How does an antibody grip a helical surface whose nonpolar parts are mostly small side chains, bordered by charges? Alanines and valines offer little to hold unless a partner fits closely, and the arginines and carboxylates around them give up their water only at a cost. That is the problem posed by this site on the target, a sequence from an Enterobacterales fumarate hydratase.

Target sequence: MDTDDQRREQVDQEVGCAVRRLIEENKAIDRDHLVAMLQLIQRDEAGTPREAALAAAAQLVALGK

Starting antibody Fv: VH: QVQLVQSGAEVKKPGSSVKVSCKASGGTFSNYLIGWVRQAPGQGLEWMGVIFPDYGLIDYPQRFQGRVTITADESTATAYMELRSLRSDDTAVYYCARSDIDFDTNEYSAYWGQGTLVTVSS VL: DIQMTQSPSSLSASVGDRVTITCRASDMVYRFLNWYQHKPGEAPKLLIYSADTLETGVPSRFSGSGSGTDFTLTINNLQPEDFATYYCQQDYDYPSSFGGGTKVEIK

A model of the two together, with the target as the first chain:
């Protein structure tokens, strides 16, 4: 698996993680809730290996409509 | 380190089209945002659109919808922006920009091409 | 679409001054706010991303703050090389958009 495939897999996993968290918190699953959740997790994960993937995931979701 | 090299300056007549290329060196072209920005003389920066090749996402501002096409060719690491039905107020410097997030350092980087002057004159 | 209102449109300041540029989004952009420096004849240069994070290699006299709709770029100890036009950009709600720019002139 090359570096681009690894990045994409990590980003997809973080999107999935955020969706699971919204479900567990009984919150709506939509663009604004996902972005807010991803940014919340990103702040909690600052300096960890997950930070970049969370930032990229938030960017990807923001592109959505 | 990524470098973006754009095609050269062009002089066009009203009603024609221009296609500006943006070739990346030193990296892959997937998993990145490629944006296009222009600046007309005496004006600010104006967003023209974006492609996210790996996810197949493309977006344009309403004022360019129907006149602009942004594409990417991963095999050549080259993005393209085509602007059709050119008018004199399309005279501007056109930039491509790529944003990266480094998964090892968590650093965000923005790489810009040198710019392509497109002059539209009768 | 989200409009970015940037102020002032221009300012004059002396070397050593502290200058403040503001940017307001017409709707929520969370922390998807970047600041660029643009000098004539050069490509724009990223200074700050995610509202307050300094790009690598950018002097620490630059700082950003804010979230949501109200954002600020601050330049402390203004230097001659800081003569430029500065733009905020939101990249939350596509199409992305730039503020109108702030031209910083050295007295």
């Amino acid at each position: 698996m090359d570096t681009d495939d690894q990045r994409r897999e990590q980003v997809d996993q973080e999107v999935g993680c955020a969706v699971r968290r919204l479900i567990e918190e009984n919150k709506a699953i939509d663009r604004d809730h996902l972005v807010a959740m991803l940014q919340l997790i990103q702040r909690d994960e600052a300096g960890t290996p997950r930070e970049a993937a969370l930032a990229a995931a938030a960017q990807l979701v923001a592109l959505g409509k | 380190q990524v470098q973006l090299v754009q095609s050269g300056a062009e002089v066009k007549k009203p009603g024609s089209s221009v296609k500006v290329s943006c070739k990346a060196s030193g990296g892959t072209f997937s998993n990145y945002l490629i944006g296009w920005v222009r600046q007309a003389p005496g004006q600010g920066l104006e967003w023209m659109g974006v492609i996210f090749p790996d996810y197949g996402l493309i977006d344009y501002p309403q004022r360019f919808q129907g006149r602009v096409t942004i594409t990417a060719d991963e095999s050549t690491a080259t993005a393209y922006m085509e602007l059709r039905s050119l008018r004199s107020d399309d005279t501007a410097v056109y930039y491509c920009a790529r944003s990266d997030i480094d998964f090892d350092t968590n650093e965000y980087s923005a790489y810009w091409g040198q710019g392509t002057l497109v002059t539209v004159s009768s | 679409d989200i409009q970015m209102t940037q102020s002032p449109s221009s300012l004059s300041a002396s070397v050593g001054d502290r200058v403040t540029i503001t940017c307001r989004a017409s709707d929520m952009v969370y922390r998807f706010l970047n600041w660029y420096q643009h000098k004539p004849g050069e490509a724009p240069k990223l200074l700050i991303y995610s509202a307050d994070t300094l790009e690598t290699g950018v002097p620490s006299r630059f700082s950003g703050s804010g979230s949501g709709t109200d954002f600020t770029l601050t330049i402390n100890n203004l230097q001659p090389e800081d003569f430029a036009t500065y733009y905020c950009q939101q990249d939350y709600d596509y199409p992305s958009s730039f503020g109108g720019g702030t031209k910083v002139e050295i007295k």

All structures and outcomes here are predicted by a model, and none comes from an experiment. Antibody residues carry VH or VL and are numbered sequentially along each chain, not by an antibody scheme; residues without a prefix belong to the target.

At the start, VH CDR-H1 hydrogen-bonds to D4 and R7, CDR-H2 covers R8, L60 and L63, and CDR-H3 lies over A52, A53, A55 and A56. The VL loops reach R31, V35, Q39 and the target's C-terminal end. Each design is compared with the working design, the best so far, which is initially this Fv.

Design 1 makes the changes VH N31Y and VH I101E, and ranks far lower. VH N31 hydrogen-bonds to the backbone of D4, while VH I101 rests on A52, A55 and A56. The variant has no reliable pose, so its contacts are unknown. A glutamate against alanines would have no partner for its charge, a plausible cost, though the tyrosine may contribute.

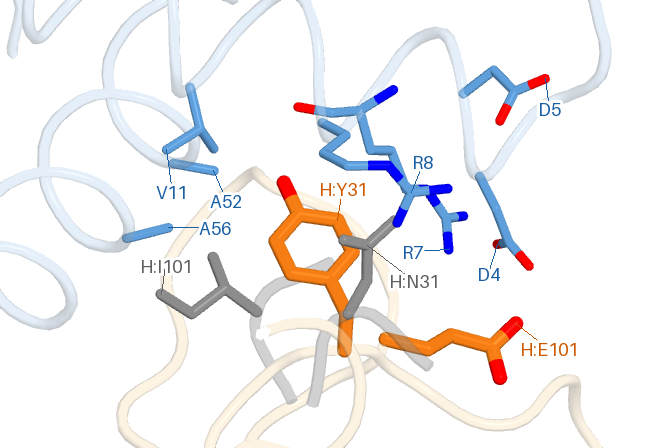
VH N31Y and VH I101E near D4, R7, A52 and A56, with old side chains gray, new ones orange and target residues blue. In every panel, a dashed line is a polar contact in that particular model; the description keeps to bonds found in a majority of the models.

Design 2, with VH F103I and VL Y94W, comes out far behind in the prediction. VH F103 in CDR-H3 spans R7, Q10, V11, A52, A53 and A56, and VL Y94 in CDR-L3 sits against L63. The model cannot place the variant with confidence. Isoleucine may be too short to cover the ring's footprint, or tryptophan too bulky for its spot.

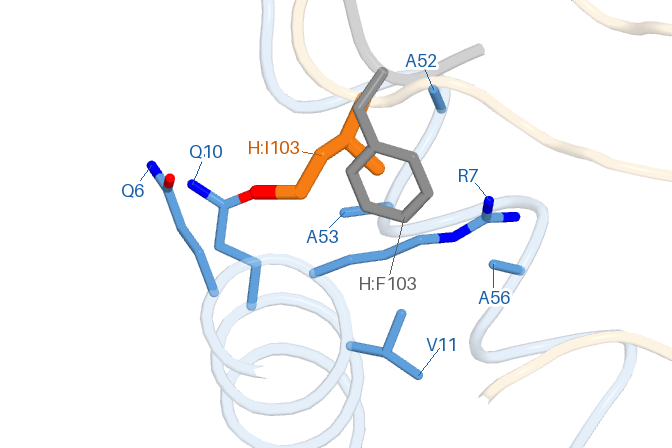
VH F103I beside R7, V11, A52, A53 and A56.

Design 3 combines VH S30G, VH N31F, VL Y30T and VL F32S, and ranks higher. CDR-H1 gives up the hydrogen bonds from these positions to D4, but VH F31 now lies against V11, A56 and Q59, and the VH F29 backbone bonds to R7. In CDR-L1, VL T30 and VL S32 hydrogen-bond to Q39, replacing a glancing tyrosine and a well-packed phenylalanine. Burying the new ring may outweigh the lost contacts, although no change is isolated. All four carry into the working design.

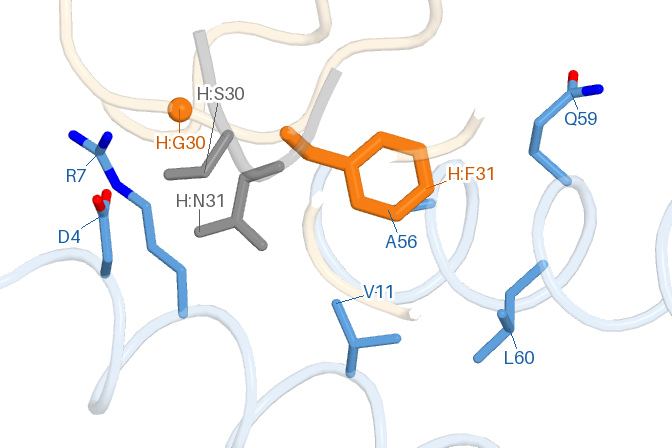
VH N31F and VH S30G near D4, V11, A56 and Q59, with the old binder laid onto the new pose.

Design 4 brings VH G30R, VH F103H, VL R31N and VL Y94W, and is expected to reduce affinity sharply. No dependable pose emerges. Losing VL R31 should relieve its like-charge approach to R43, but histidine would put a smaller, polar ring on the alanines, and VH R30 would add a positive charge near R7. The losses cannot be apportioned.

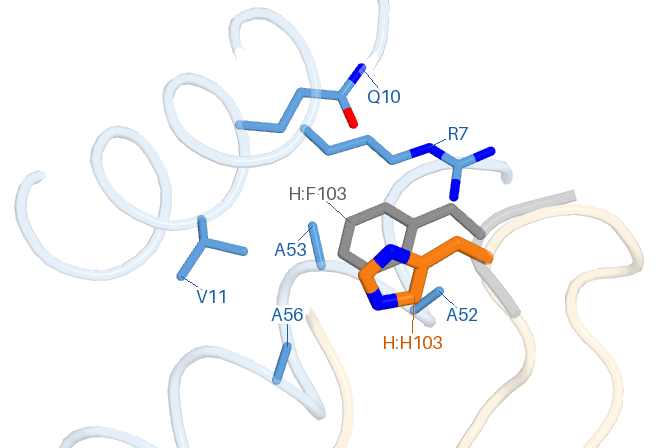
VH F103H among R7, V11, A52 and A56.

With VH D102E and VH F103Y, design 5 ranks lower. VH position 102 only grazes A52 with either acid. The tyrosine gains a hydrogen bond to Q10 but no longer packs against V11 or A56; VH I101 also loses A56, and VH N106 its bond to E51. The hydroxyl probably draws the ring off its nonpolar seat, so a new hydrogen bond need not be a net gain.

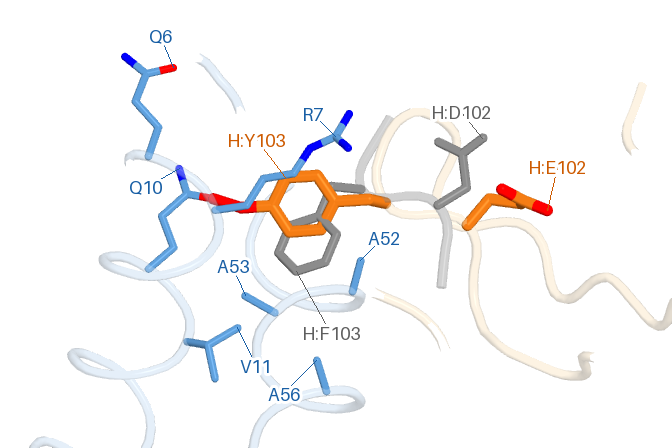
VH F103Y and VH D102E with R7, Q10, V11, A52 and A56.

Design 6 carries VH D59E, VH F103Y, VL Y92I and VL Y94R, and falls far behind in the prediction. Its placement is uncertain. In the working design, VH D59 forms a salt bridge with K65, VL Y92 bonds to D32 and covers V35, and VL Y94 covers A62 and L63. Isoleucine cannot supply that hydrogen bond, and arginine would bring positive charge near K65, so several causes are possible.

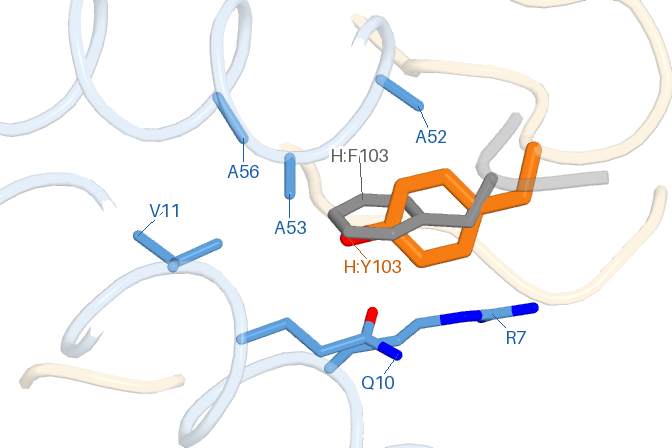
VH F103Y next to R7, Q10, V11 and A56.

VH F29Y and VL P95D make up design 7, which ranks much lower and has no trustworthy pose. VH F29 touches D4 and bonds to R7 through its backbone, while VL P95 scarcely meets K65. These contacts explain little. Both positions commonly support antibody loop shape, which may be what suffers.

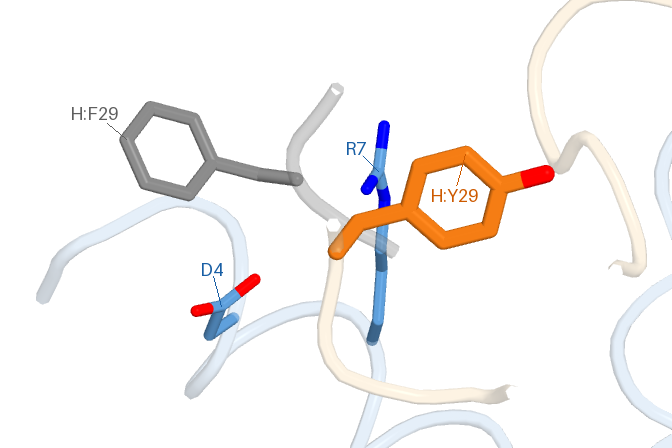
VH F29Y near D4 and R7.

Design 8 swaps acids for amides, VH D54N and VH D104N, and ranks about level. VH position 54 still hydrogen-bonds to R8, VH position 104 still only brushes R7, and VH L33 loses contact with L63. Neither charge seems essential, despite the nearby arginines. The working design stays as it is.

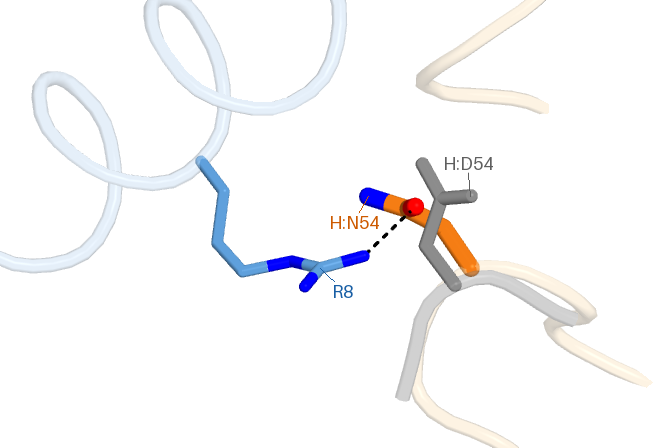
VH D54N beside R8.

In design 9, VH I101Y, VH N106Q, VL Y94S and VL P95R are expected to reduce affinity greatly. The model finds no convincing arrangement. VH N106 in CDR-H3 normally bonds to E51 and to the backbones of T48 and A52, a geometry that a longer amide may miss. Tyrosine could also crowd the alanines under VH I101, and serine would leave A62 and L63 less covered.

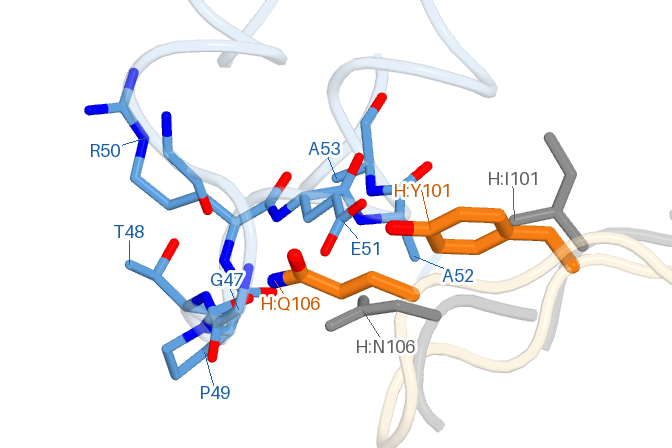
VH I101Y and VH N106Q near T48, E51 and A52, with the variant laid onto the earlier design's pose.

Design 10 pairs VH I34F with VH D54S and comes out ahead in the prediction. Neither residue at VH position 34 makes lasting contact with the target. Serine keeps the backbone hydrogen bond to R8, and VH L57 gains packing on L63. The contacts leave the gain largely unexplained, though a subtle resettling of CDR-H1 and CDR-H2 is possible. Both changes join the working design.

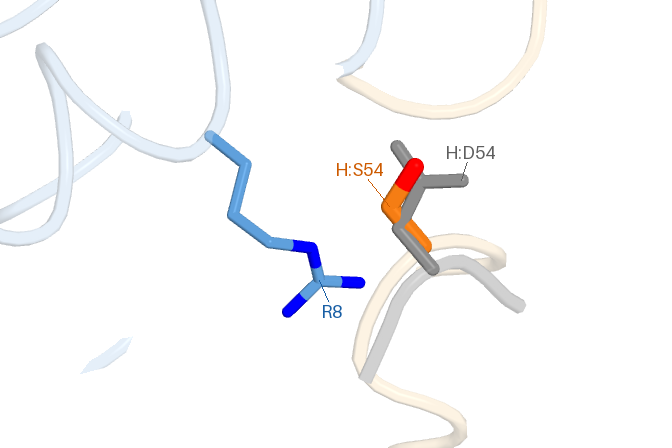
VH D54S next to R8.

Design 11 introduces VH F52Q and VL S32F, and is expected to enhance affinity. VH Q52 in CDR-H2 keeps contact with L63 but gives up L60, while VH Y55 gains a bond to the R8 backbone. The restored VL F32 trades serine's hydrogen bond to Q39 for broad packing across V35, Q39, A58, Q59 and A62. That coverage may drive the gain, and suggests that design 3 advanced despite losing this ring. Both changes are kept.

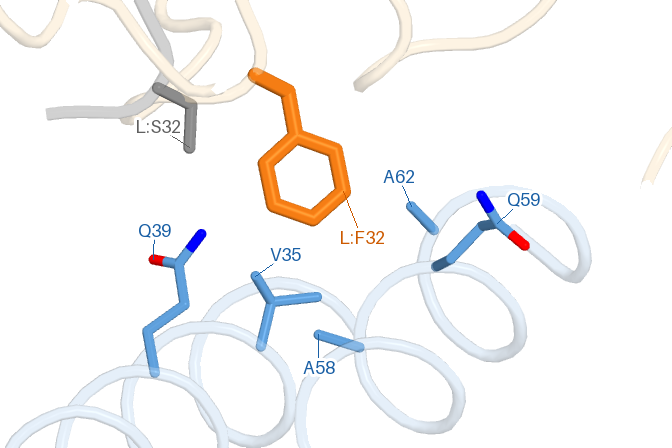
VL S32F against V35, Q39, A58, Q59 and A62.

Design 12, carrying VH N106Y and VL D93N, ranks far lower. The tyrosine packs along T48, P49, E51 and A52 and retains the bond to the T48 backbone, but those to E51 and the A52 backbone disappear. VL N93 still touches the target's R31, without the salt bridge. Added packing apparently cannot repay these polar losses, even with a new backbone bond from VL Y92 to R31.

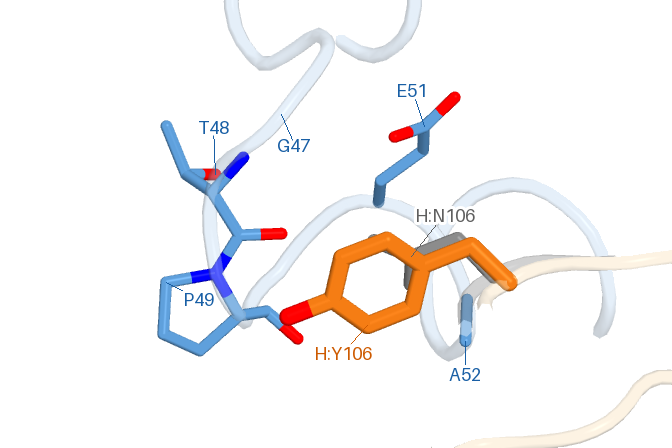
VH N106Y by T48, P49, E51 and A52.

VH F29S and VH G56D leave design 13 roughly even in the prediction, and neither is kept. VH position 29 only skims D4 before and after, and VH position 56 stays clear of the target. VH N106 loses its bond to T48 and VL F32 its contact with Q59, at little apparent cost. Since serine is tolerated here, design 7 is unlikely to reflect a strict need for VH F29.

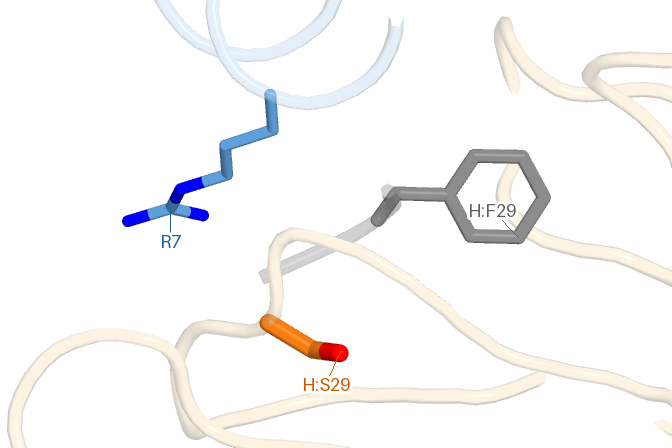
VH F29S near R7, with the old binder laid onto the new pose.

Design 14 applies VH G30S, VH Q52N, VH N106G and VL T30Y, and lands far behind in the prediction. VH S30 gains contact with D4 and R7, but the shorter VH N52 hardly reaches L63, and VL Y30 only grazes D32. Glycine at VH position 106 loses the hydrogen bonds to T48, E51 and A52. That is a likely major cost, consistent with design 12, though again not isolated.

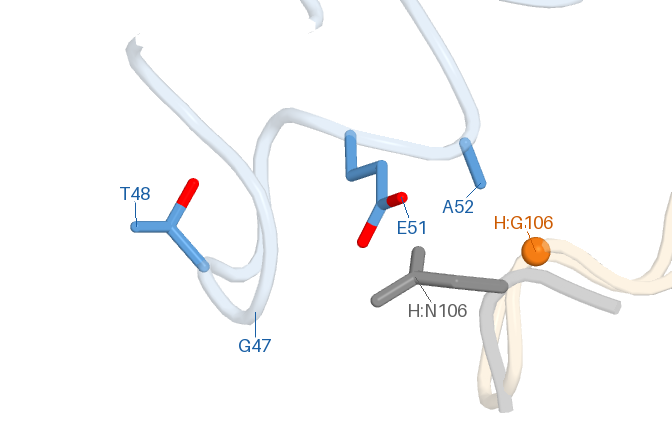
VH N106G near T48, E51 and A52.

For design 15, the changes are VH L57F, VH D104P, VL F32Y and VL Y94F, and a large drop in affinity is expected. No pose is reliable. VH L57 and VL Y94 both normally press on L63, so its surroundings are altered twice. Proline could distort CDR-H3 beside VH F103, and a hydroxyl on VL F32 may fit poorly against V35, A58 and A62.

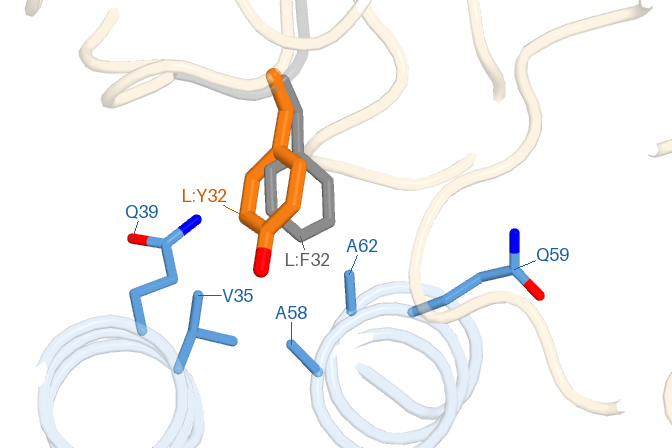
VL F32Y among V35, Q39, A58 and A62, with the variant laid onto the earlier design's pose.

Design 16 restores two starting residues through VH S54D and VL T30Y, and ranks lower. Both positions are peripheral: VH position 54 brushes R8 either way, and the tyrosine skims D32, A36 and Q39 where threonine skims only Q39. Elsewhere, VH Y55 loses its bond to the R8 backbone and VL F32 its packing on Q59. The smaller residues may help by letting these neighbours settle.

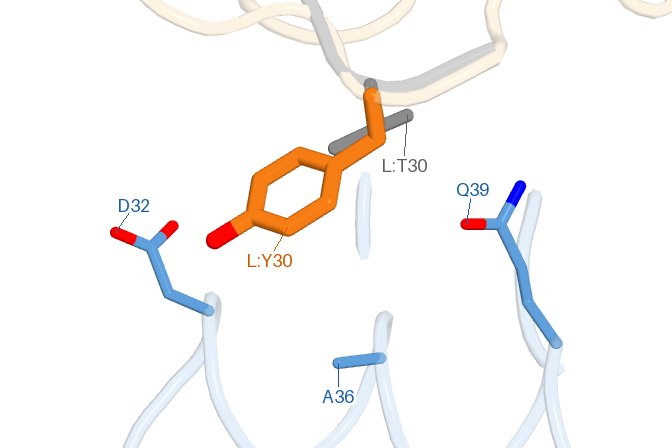
VL T30Y near D32, A36 and Q39.

With VH F103D and VL D93M, design 17 ranks far lower, and the model cannot settle on a pose. Aspartate might seem a partner for R7, but it would replace a ring covering V11, A52, A53 and A56 with a small, charged group. Methionine, meanwhile, cannot form the salt bridge to the target's R31. Either could account for the drop.

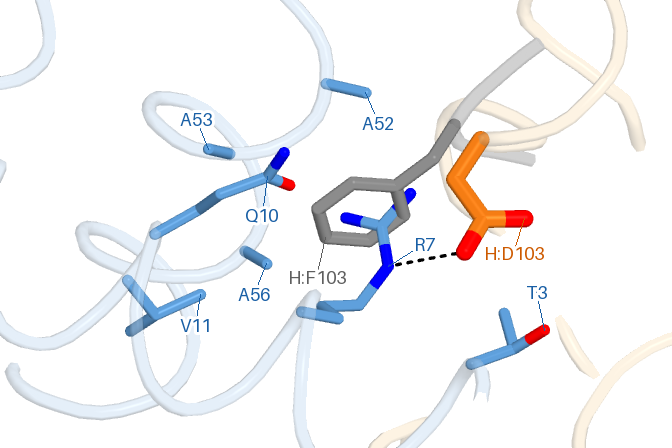
VH F103D amid R7, V11, A52, A53 and A56.

The best overall is design 11, which ranks far higher than the start and has a moderately confident predicted interface. It differs from the start by VH S30G, VH N31F, VH I34F, VH F52Q, VH D54S and VL Y30T.

Final sequence: VH: QVQLVQSGAEVKKPGSSVKVSCKASGGTFGFYLFGWVRQAPGQGLEWMGVIQPSYGLIDYPQRFQGRVTITADESTATAYMELRSLRSDDTAVYYCARSDIDFDTNEYSAYWGQGTLVTVSS VL: DIQMTQSPSSLSASVGDRVTITCRASDMVTRFLNWYQHKPGEAPKLLIYSADTLETGVPSRFSGSGSGTDFTLTINNLQPEDFATYYCQQDYDYPSSFGGGTKVEIK

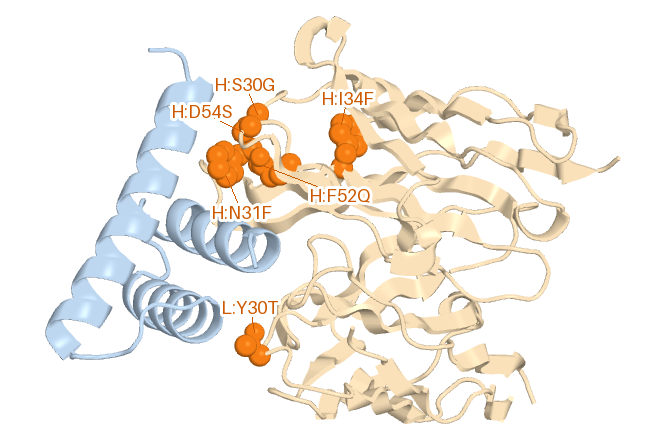
The whole final complex, with the target pale blue, the binder pale orange and side chains that differ from the start as orange spheres.

The predictions favor close nonpolar cover over the target's small side chains: VH F103 and VH I101 on the alanines from A52 to A56, VH F31 on V11 and A56, and VL F32 across V35, A58 and A62. L63 is enclosed by VH Q52, VH L57 and VL Y94. Around this core, they favor well-placed polar partners: the short amide of VH N106 for T48, E51 and A52, the acids VL D93 for R31 and VH D59 for K65, and the tyrosines VH Y55 for D12 and VL Y92 for D32. Small, uncharged residues do well at the rim, at VH positions 30 and 54 and VL position 30.

The predictions argue against placing charge or polar rings over the alanines, resizing VH N106, or removing the acid that meets R31. Every design that replaces VH F103, VH I101, VH N106, VL D93 or VL Y94 ranks lower, so these are the residues to leave in place, bearing in mind that each was only ever changed alongside others.